# Nanobody substitutions against a DUF2147 domain-containing protein

The target was a DUF2147 domain-containing protein from Rhodobacterales.

Target sequence: MKKYLAIAVLLIATAGTAMANSPTGIWQLHRSKTNGIDHLNVQFGACGNAVCARIIEAIGVNGRPVASYPHVGKTIIRNMVHQGGGKYAGGTIWDPRRDKTFALEMQVRGGRIRAEACANAVLCRSFRWSRIR

Starting nanobody, numbered sequentially: QVQLQESGGGLVQAGGSLRLSCAASGSIGRIIATGWYRQAPGKEREQVAGILRFGNIFYADSVKGRFTISRDNDTVYLQMNSLKPEDTAVYYCAAMGILRADETSHTAYWGQGTQVTVSS

The predicted pose of the binder on its target:
């Protein structure tokens, strides 16, 4: 078992590489703290040759899940194509509060994503998102 | 600071083509989006096309299929084909920059503009 731990360390290094280069997993997407929502937990996964994210729960400003949140299960991020080096582009993010969709670009590094959501070339917002799992 | 220098405007007959260039210099590593805007006399400034740092592209509906935005290093281009008199305007290069690496504050930088005139 201890000698297979060295093989498991290699697999851990592979998982660490996936976390460094890939958004796959569960993330906190911090949003404006309006309507009592602090953040969304989302799950990134494959969608064709791209990466998408689905809302798995909303967390209230009190730190508790919001059971009445109507958008659990819906896709919030679509069609993010890997550009190399942890860069993802070509896709979109949906703002459930405004029911508006924006162009999205992401840089994944370790347990962090830096994201830019843009309505046009001079109307952008930057976000930093953190991995949970 | 970011400086933007446009070139390539001029007079062209309807159906013709022009290629606008926007060279960026200065603190360009913090630019997250670059685009072309235009303003005709008596009208509001409008986005024509934009390109984000990792390659997402925008076009106004009025120019789709006729205009192409592209980027080569720190220069952004607008290829304008099948030009119409309605495309006559001052064309501005604009860029969106973040003020600090980890900040959400943004600022826009604008070029001085280049005149495009399409004669019928």
């Amino acid at each position: 078992m201890k000698k297979y731990l060295a093989i498991a360390v290699l697999l851990i290094a592979t998982a660490g590489t996936a976390m460094a280069n890939s958004p796959t997993g569960i993330w906190q997407l911090h949003r404006s703290k309006t309507n009592g929502i602090d953040h969304l937990n989302v799950q990134f996964g494959a969608c064709g040759n791209a990466v998408c994210a689905r809302i798995i729960e909303a967390i209230g400003v009190n730190g508790r899940p919001v059971a009445s949140y109507p958008h659990v299960g819906k896709t919030i991020i679509r069609n993010m194509v890997h550009q190399g080096g942890g860069k993802y582009a070509g896709g979109t993010i949906w703002d459930p509060r405004r029911d508006k969709t924006f162009a999205l670009e992401m840089q994944v590094r370790g347990g962090r994503i830096r994201a830019e959501a843009c309505a046009n070339a001079v109307l952008c917002r930057s976000f930093r998102w953190s991995r949970i799992r | 600071q970011v400086q933007l220098q446009e070139s390539g405007g001029g007079l062209v007959q309807a159906g013709g083509s022009l290629r606008l260039s926007c060279a960026a210099s200065g603190s360009i590593g913090r630019i997250i989006a670059t685009g072309w805007y235009r303003q005709a006399p008596g009208k509001e400034r409008e986005q024509v096309a934009g390109i984000l740092r990792f390659g997402n592209i925008f076009y106004a509906d009025s120019v789709k299929g006729r205009f192409t935005i592209s980027r080569d290093n720190d220069t952004v281009y607008l290829q304008m084909n099948s030009l119409k008199p309605e495309d006559t305007a001052v064309y501005y290069c604009a860029a969106m920059g973040i003020l600090r690496a980890d900040e959400t504050s943004h600022t826009a930088y604008w070029g001085q503009g280049t005149q495009v005139t399409v004669s019928s």

All the structures and outcomes here were computed by a model, and none was measured experimentally.

## G55A/I98L

We begin in the binder's CDR2, where Gly55 made a backbone hydrogen bond to target Glu105, and its CDR3, where Ile98 grazed target Arg114 and Ser126. With G55A/I98L, predicted affinity increased, and this variant became the parent for further changes. Ala55 kept the bond, while Leu98 also brushed target Glu116. Alanine may have stiffened the loop, but the contacts hardly explained the gain.

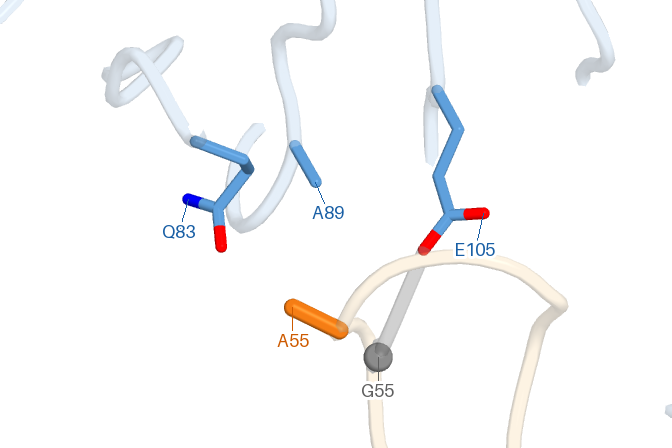
G55A beside target Gln83, Ala89 and Glu105, with the old side chain gray, the new one orange and target residues blue. Throughout, dashed lines are the polar contacts of just the one model drawn; only those that persist from model to model count as bonds in the text.

## G35K/N56E

Binder Gly35, in CDR1, lay just within reach of target Ala121. Binder Asn56, in CDR2, hydrogen-bonded to the backbone of target Gly90 and Gly91. G35K/N56E was predicted to be strongly deleterious, and the model could not place the nanobody reliably. Lysine may have lacked room, while glutamate would have brought a negative charge close to target Glu105.

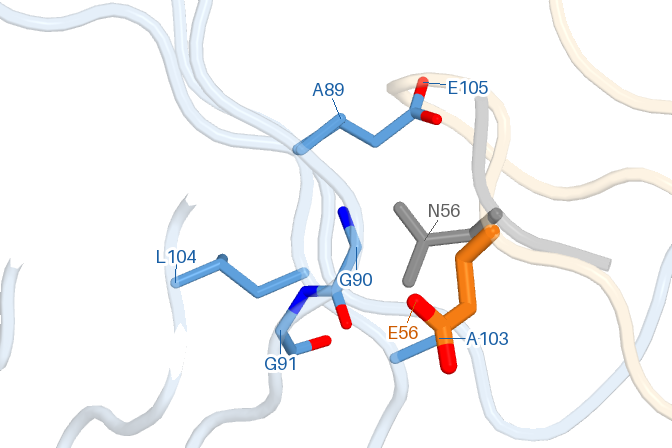
N56E laid onto the parent's pose, near target Gly90, Gly91 and Glu105.

## L52I

Next came L52I, in CDR2, where the binder's leucine rested against target Glu105 and Cys118. Predicted affinity decreased. Isoleucine reached the same residues, so the contacts offered no explanation, though branching nearer the backbone may have fitted less well.

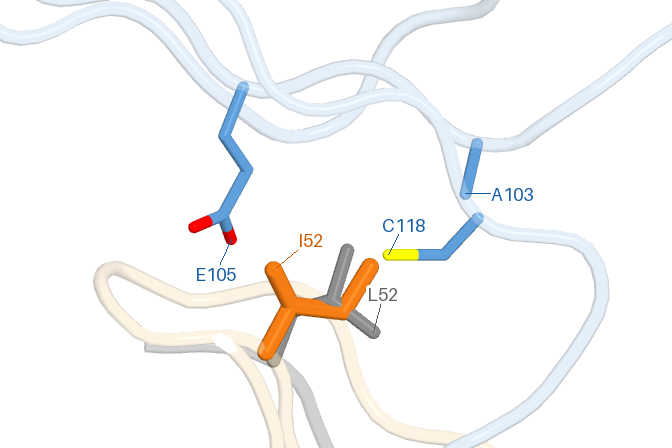
L52I beside target Ala103, Glu105 and Cys118.

## T34S/F58L

T34S/F58L trimmed two binder residues: Thr34 in CDR1, which skimmed target Ala121, and Phe58 in CDR2, which covered target Ala103, Ala119 and Asn120. The pair was predicted to be deleterious. Ser34 behaved like the threonine, but Leu58 retained only Asn120. The lost aromatic surface plausibly outweighed a new hydrogen bond from binder Asn56 to the backbone of target Leu104.

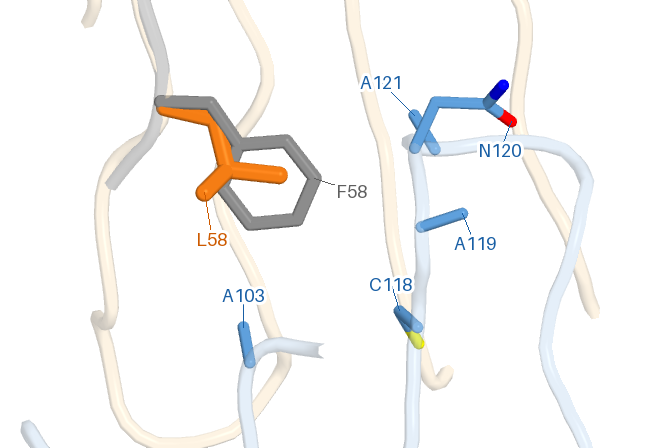
F58L beside target Ala103, Ala119 and Asn120.

## M96A

In the binder's CDR3, Met96 leaned on target Val122 and Cys124. M96A alone was predicted to be beneficial and gave us a new parent. Ala96 kept both contacts and added a backbone-to-backbone hydrogen bond with target Ala121. The smaller side chain probably let the two main chains draw closer.

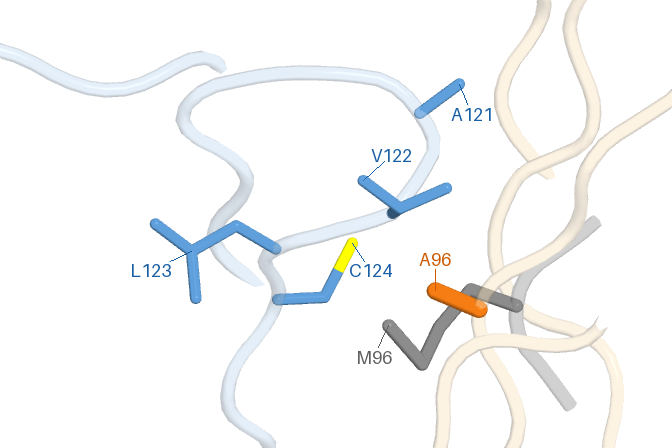
M96A beside target Ala121, Val122 and Cys124.

## F54K/A108P

F54K/A108P changed binder Phe54 in CDR2, which lay against target Lys87, Glu105 and Gln107, and binder Ala108 in CDR3, which touched target Val122. Predicted affinity decreased sharply, and no dependable pose emerged. Either substitution could have been responsible: lysine removed a ring and put a like charge near target Lys87, while proline restricted the backbone.

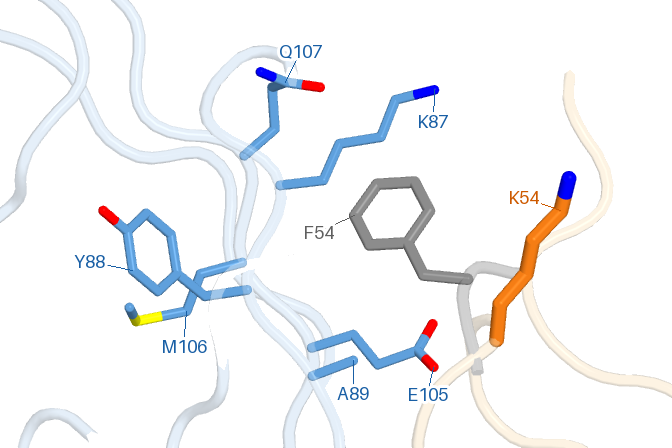
F54K laid onto the parent's pose, near target Lys87, Glu105 and Gln107.

## N56I

N56I returned to the binder asparagine that bonded to target Gly90 and Gly91, this time with no accompanying change. The effect was a large decrease in predicted affinity. Ile56 still touched target Gly90, Ala103 and Glu105, but the hydrogen bonds to the glycines were gone. That suggested the site needed a neutral, polar amide, which a hydrocarbon of similar size could not replace.

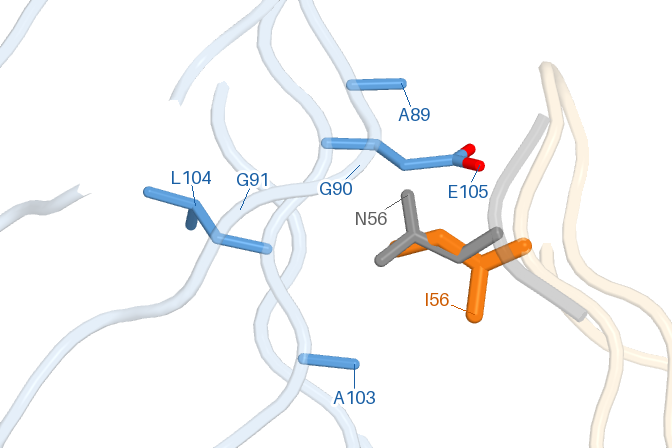
N56I beside target Gly90, Gly91, Ala103 and Glu105.

## F58V/H106D

In this parent, binder Phe58 touched target Asn120. Binder His106, in CDR3, met target Leu123 and Cys124, hydrogen-bonding to the latter's backbone. F58V/H106D was predicted to be highly deleterious. Val58 made no lasting contact, and Asp106 gave up Leu123 and bonded to the backbone of target Arg125 instead. Binder Asn56 also lost its bond to target Gly91, so shrinking position 58 may have unsettled CDR2.

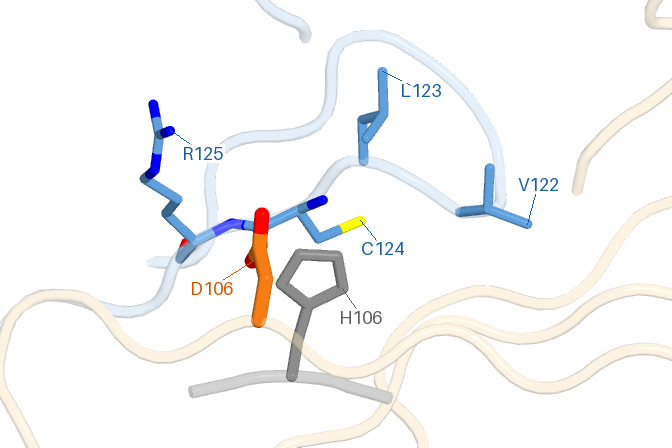
H106D beside target Leu123, Cys124 and Arg125.

## L52N/R53K

Now consider two neighbors in the binder's CDR2: Leu52, against target Glu105 and Cys118, and Arg53, whose backbone bonded to that glutamate. With L52N/R53K, predicted affinity decreased steeply, leaving no trustworthy model of the complex. Lysine preserved the charge, so a polar asparagine in a greasy spot seemed the likelier cause, though neither was tested alone.

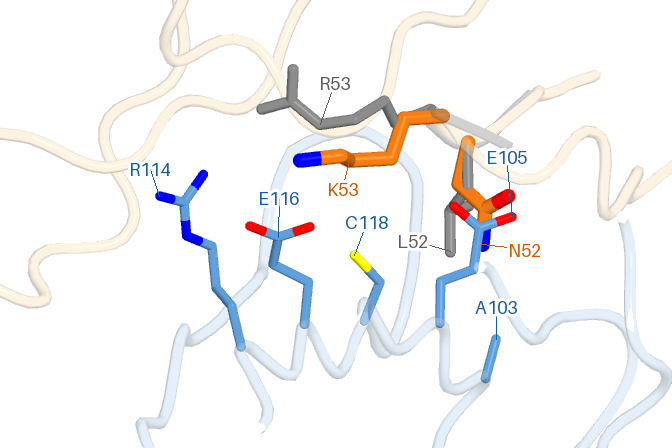
L52N/R53K laid onto the parent's pose, near target Glu105, Arg114 and Cys118.

## A33M/L52M

A33M/L52M put methionine in place of binder Ala33, a CDR1 residue touching target Ala121, and binder Leu52, beside target Glu105 and Cys118. The combination was predicted to be neutral, and the parent stayed. Met33 added target Cys118 and Asn120, and Met52 added target Ala103 and Glu116, but binder Phe58 lost Asn120. Gains and losses may have cancelled.

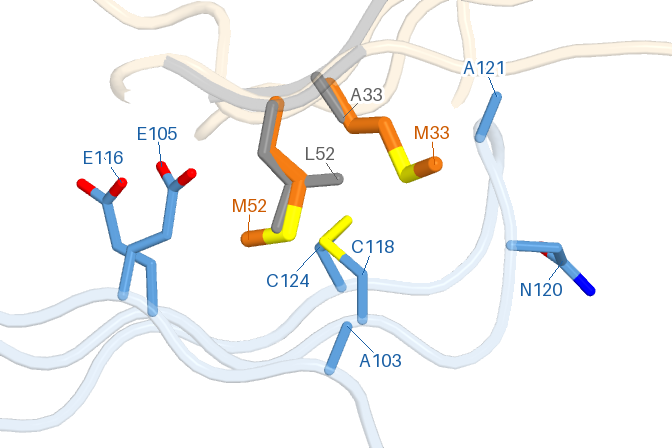
A33M/L52M beside target Ala103, Glu116, Cys118, Asn120 and Ala121.

## E103V

Binder Glu103, in CDR3, had only a glancing contact with target Ser126. E103V left predicted affinity essentially unchanged and was not carried forward. Valine made the same faint contact, so this side chain probably contributed little in that parent.

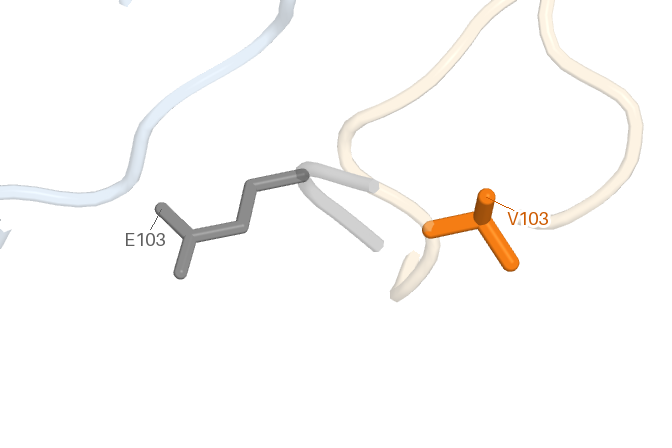
E103V with the old binder laid onto the new pose, and no target residue close enough to draw.

## L52M/H106V

L52M/H106V again replaced the binder leucine beside target Glu105 and Cys118, now together with the histidine beside target Leu123 and Cys124. Predicted affinity increased, making this the parent. Met52 again spanned target Ala103, Glu105, Glu116 and Cys118, while Val106 lay against target Cys124 and Arg125. Binder Thr104 and the backbone of binder Glu103 engaged target Arg128, although binder Arg53 came near the like-charged target Arg114. A flexible methionine and a resettled CDR3 may both have helped, but their shares could not be separated.

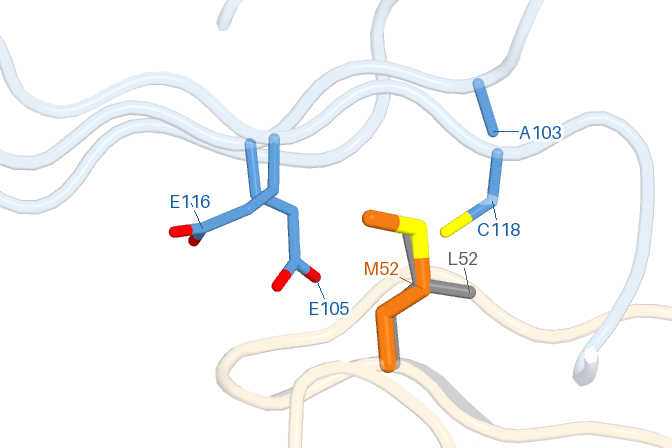
L52M beside target Ala103, Glu105, Glu116 and Cys118.

## A33W/V106E

A33W/V106E altered binder Ala33, against target Ala121, and binder Val106, against target Cys124 and Arg125. This variant was predicted to be severely deleterious. Trp33 reached nothing new, and Glu106 lost Arg125 despite their opposite charges. Despite some new contacts elsewhere, the binder's framework residues Tyr37 and Gln47 lost their hydrogen bonds to target Asn120 and Ala121, respectively. The bulky tryptophan may have displaced that target turn.

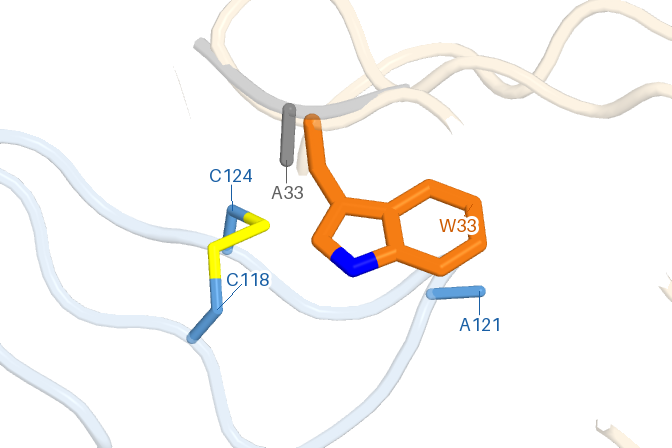
A33W beside target Cys118, Ala121 and Cys124.

## M52F/E103D

M52F/E103D changed binder Met52, spread over target Ala103, Glu105, Glu116 and Cys118, and binder Glu103, whose backbone bonded to target Arg128. Here predicted affinity decreased. Asp103 kept that bond, but Phe52 reached only Glu105 and Cys118, and binder Asn56 lost its bond to target Gly91. The rigid ring likely fitted less well than methionine, despite a few gains elsewhere.

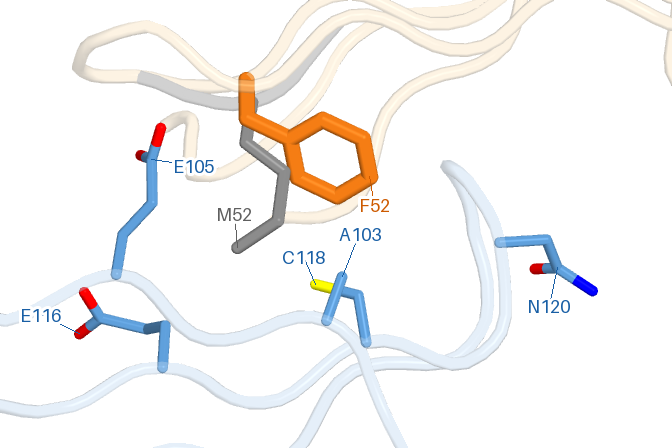
M52F beside target Ala103, Glu105, Glu116 and Cys118.

## A33L/F58W

A33L/F58W enlarged binder Ala33, next to target Ala121, and binder Phe58, next to target Ala103 and Asn120. Together they were predicted to be deleterious. Leu33 added target Cys118, Asn120 and Cys124, and binder Arg30 formed a salt bridge with target Glu116. However, Trp58 lost Ala103, and the framework hydrogen bonds to target Asn120 and Ala121 vanished again, perhaps through crowding.

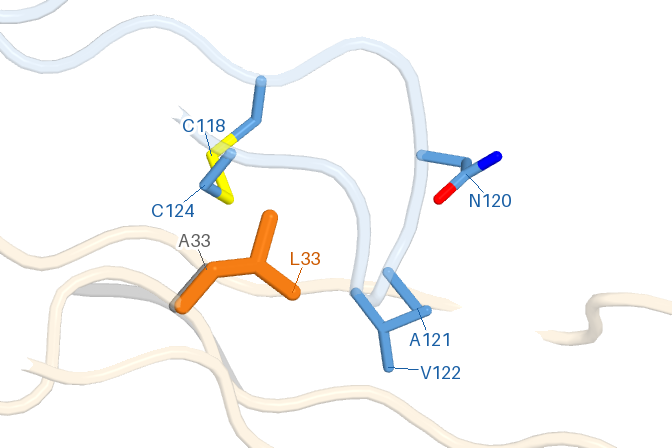
A33L beside target Cys118, Asn120, Ala121 and Cys124.

## What this target wants from a binder

The best design carried L52M/G55A/M96A/I98L/H106V. Its interface was modelled with confidence, and its predicted affinity was far higher than that of the starting nanobody.

Final sequence: QVQLQESGGGLVQAGGSLRLSCAASGSIGRIIATGWYRQAPGKEREQVAGIMRFANIFYADSVKGRFTISRDNDTVYLQMNSLKPEDTAVYYCAAAGLLRADETSVTAYWGQGTQVTVSS

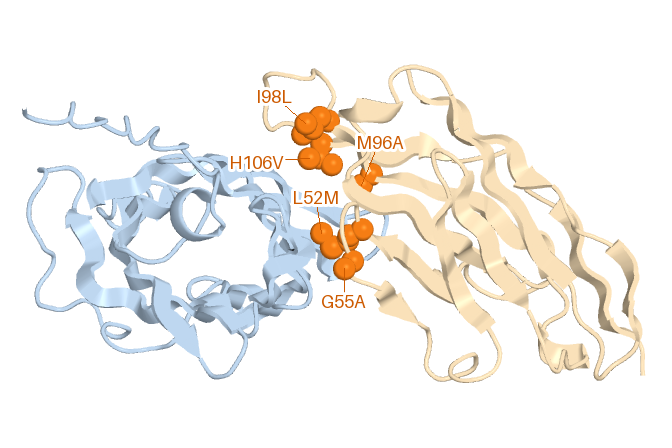
The final complex, with the target pale blue, the binder pale orange and the side chains that differ from the start as orange spheres.

The predictions favored a CDR2 whose backbone, from positions 53 to 56, hydrogen-bonded to target Glu105. The clearest side-chain requirement was binder Asn56, bonding to target Gly90 and Gly91. Around it, the best design used flexible, hydrophobic Met52 and kept Phe54 and Phe58, although the evidence for each came from paired substitutions.

At the target's Asn120–Val122 turn, the predictions favored a close approach: alanine at binder position 96, with small Ala33 and polar Tyr37 and Gln47 retained. Farther along, binder Val106 and Thr104 supplied compact, uncharged contacts with target residues between Cys124 and Arg128.

The models argued against replacing binder Asn56 or putting isoleucine at 52. Less certainly, they disfavored asparagine or phenylalanine at 52, large residues at 33, departures from phenylalanine at 54 or 58, and acids at 106. Extra contacts did not ensure higher predicted affinity, especially when existing hydrogen bonds were lost along the way.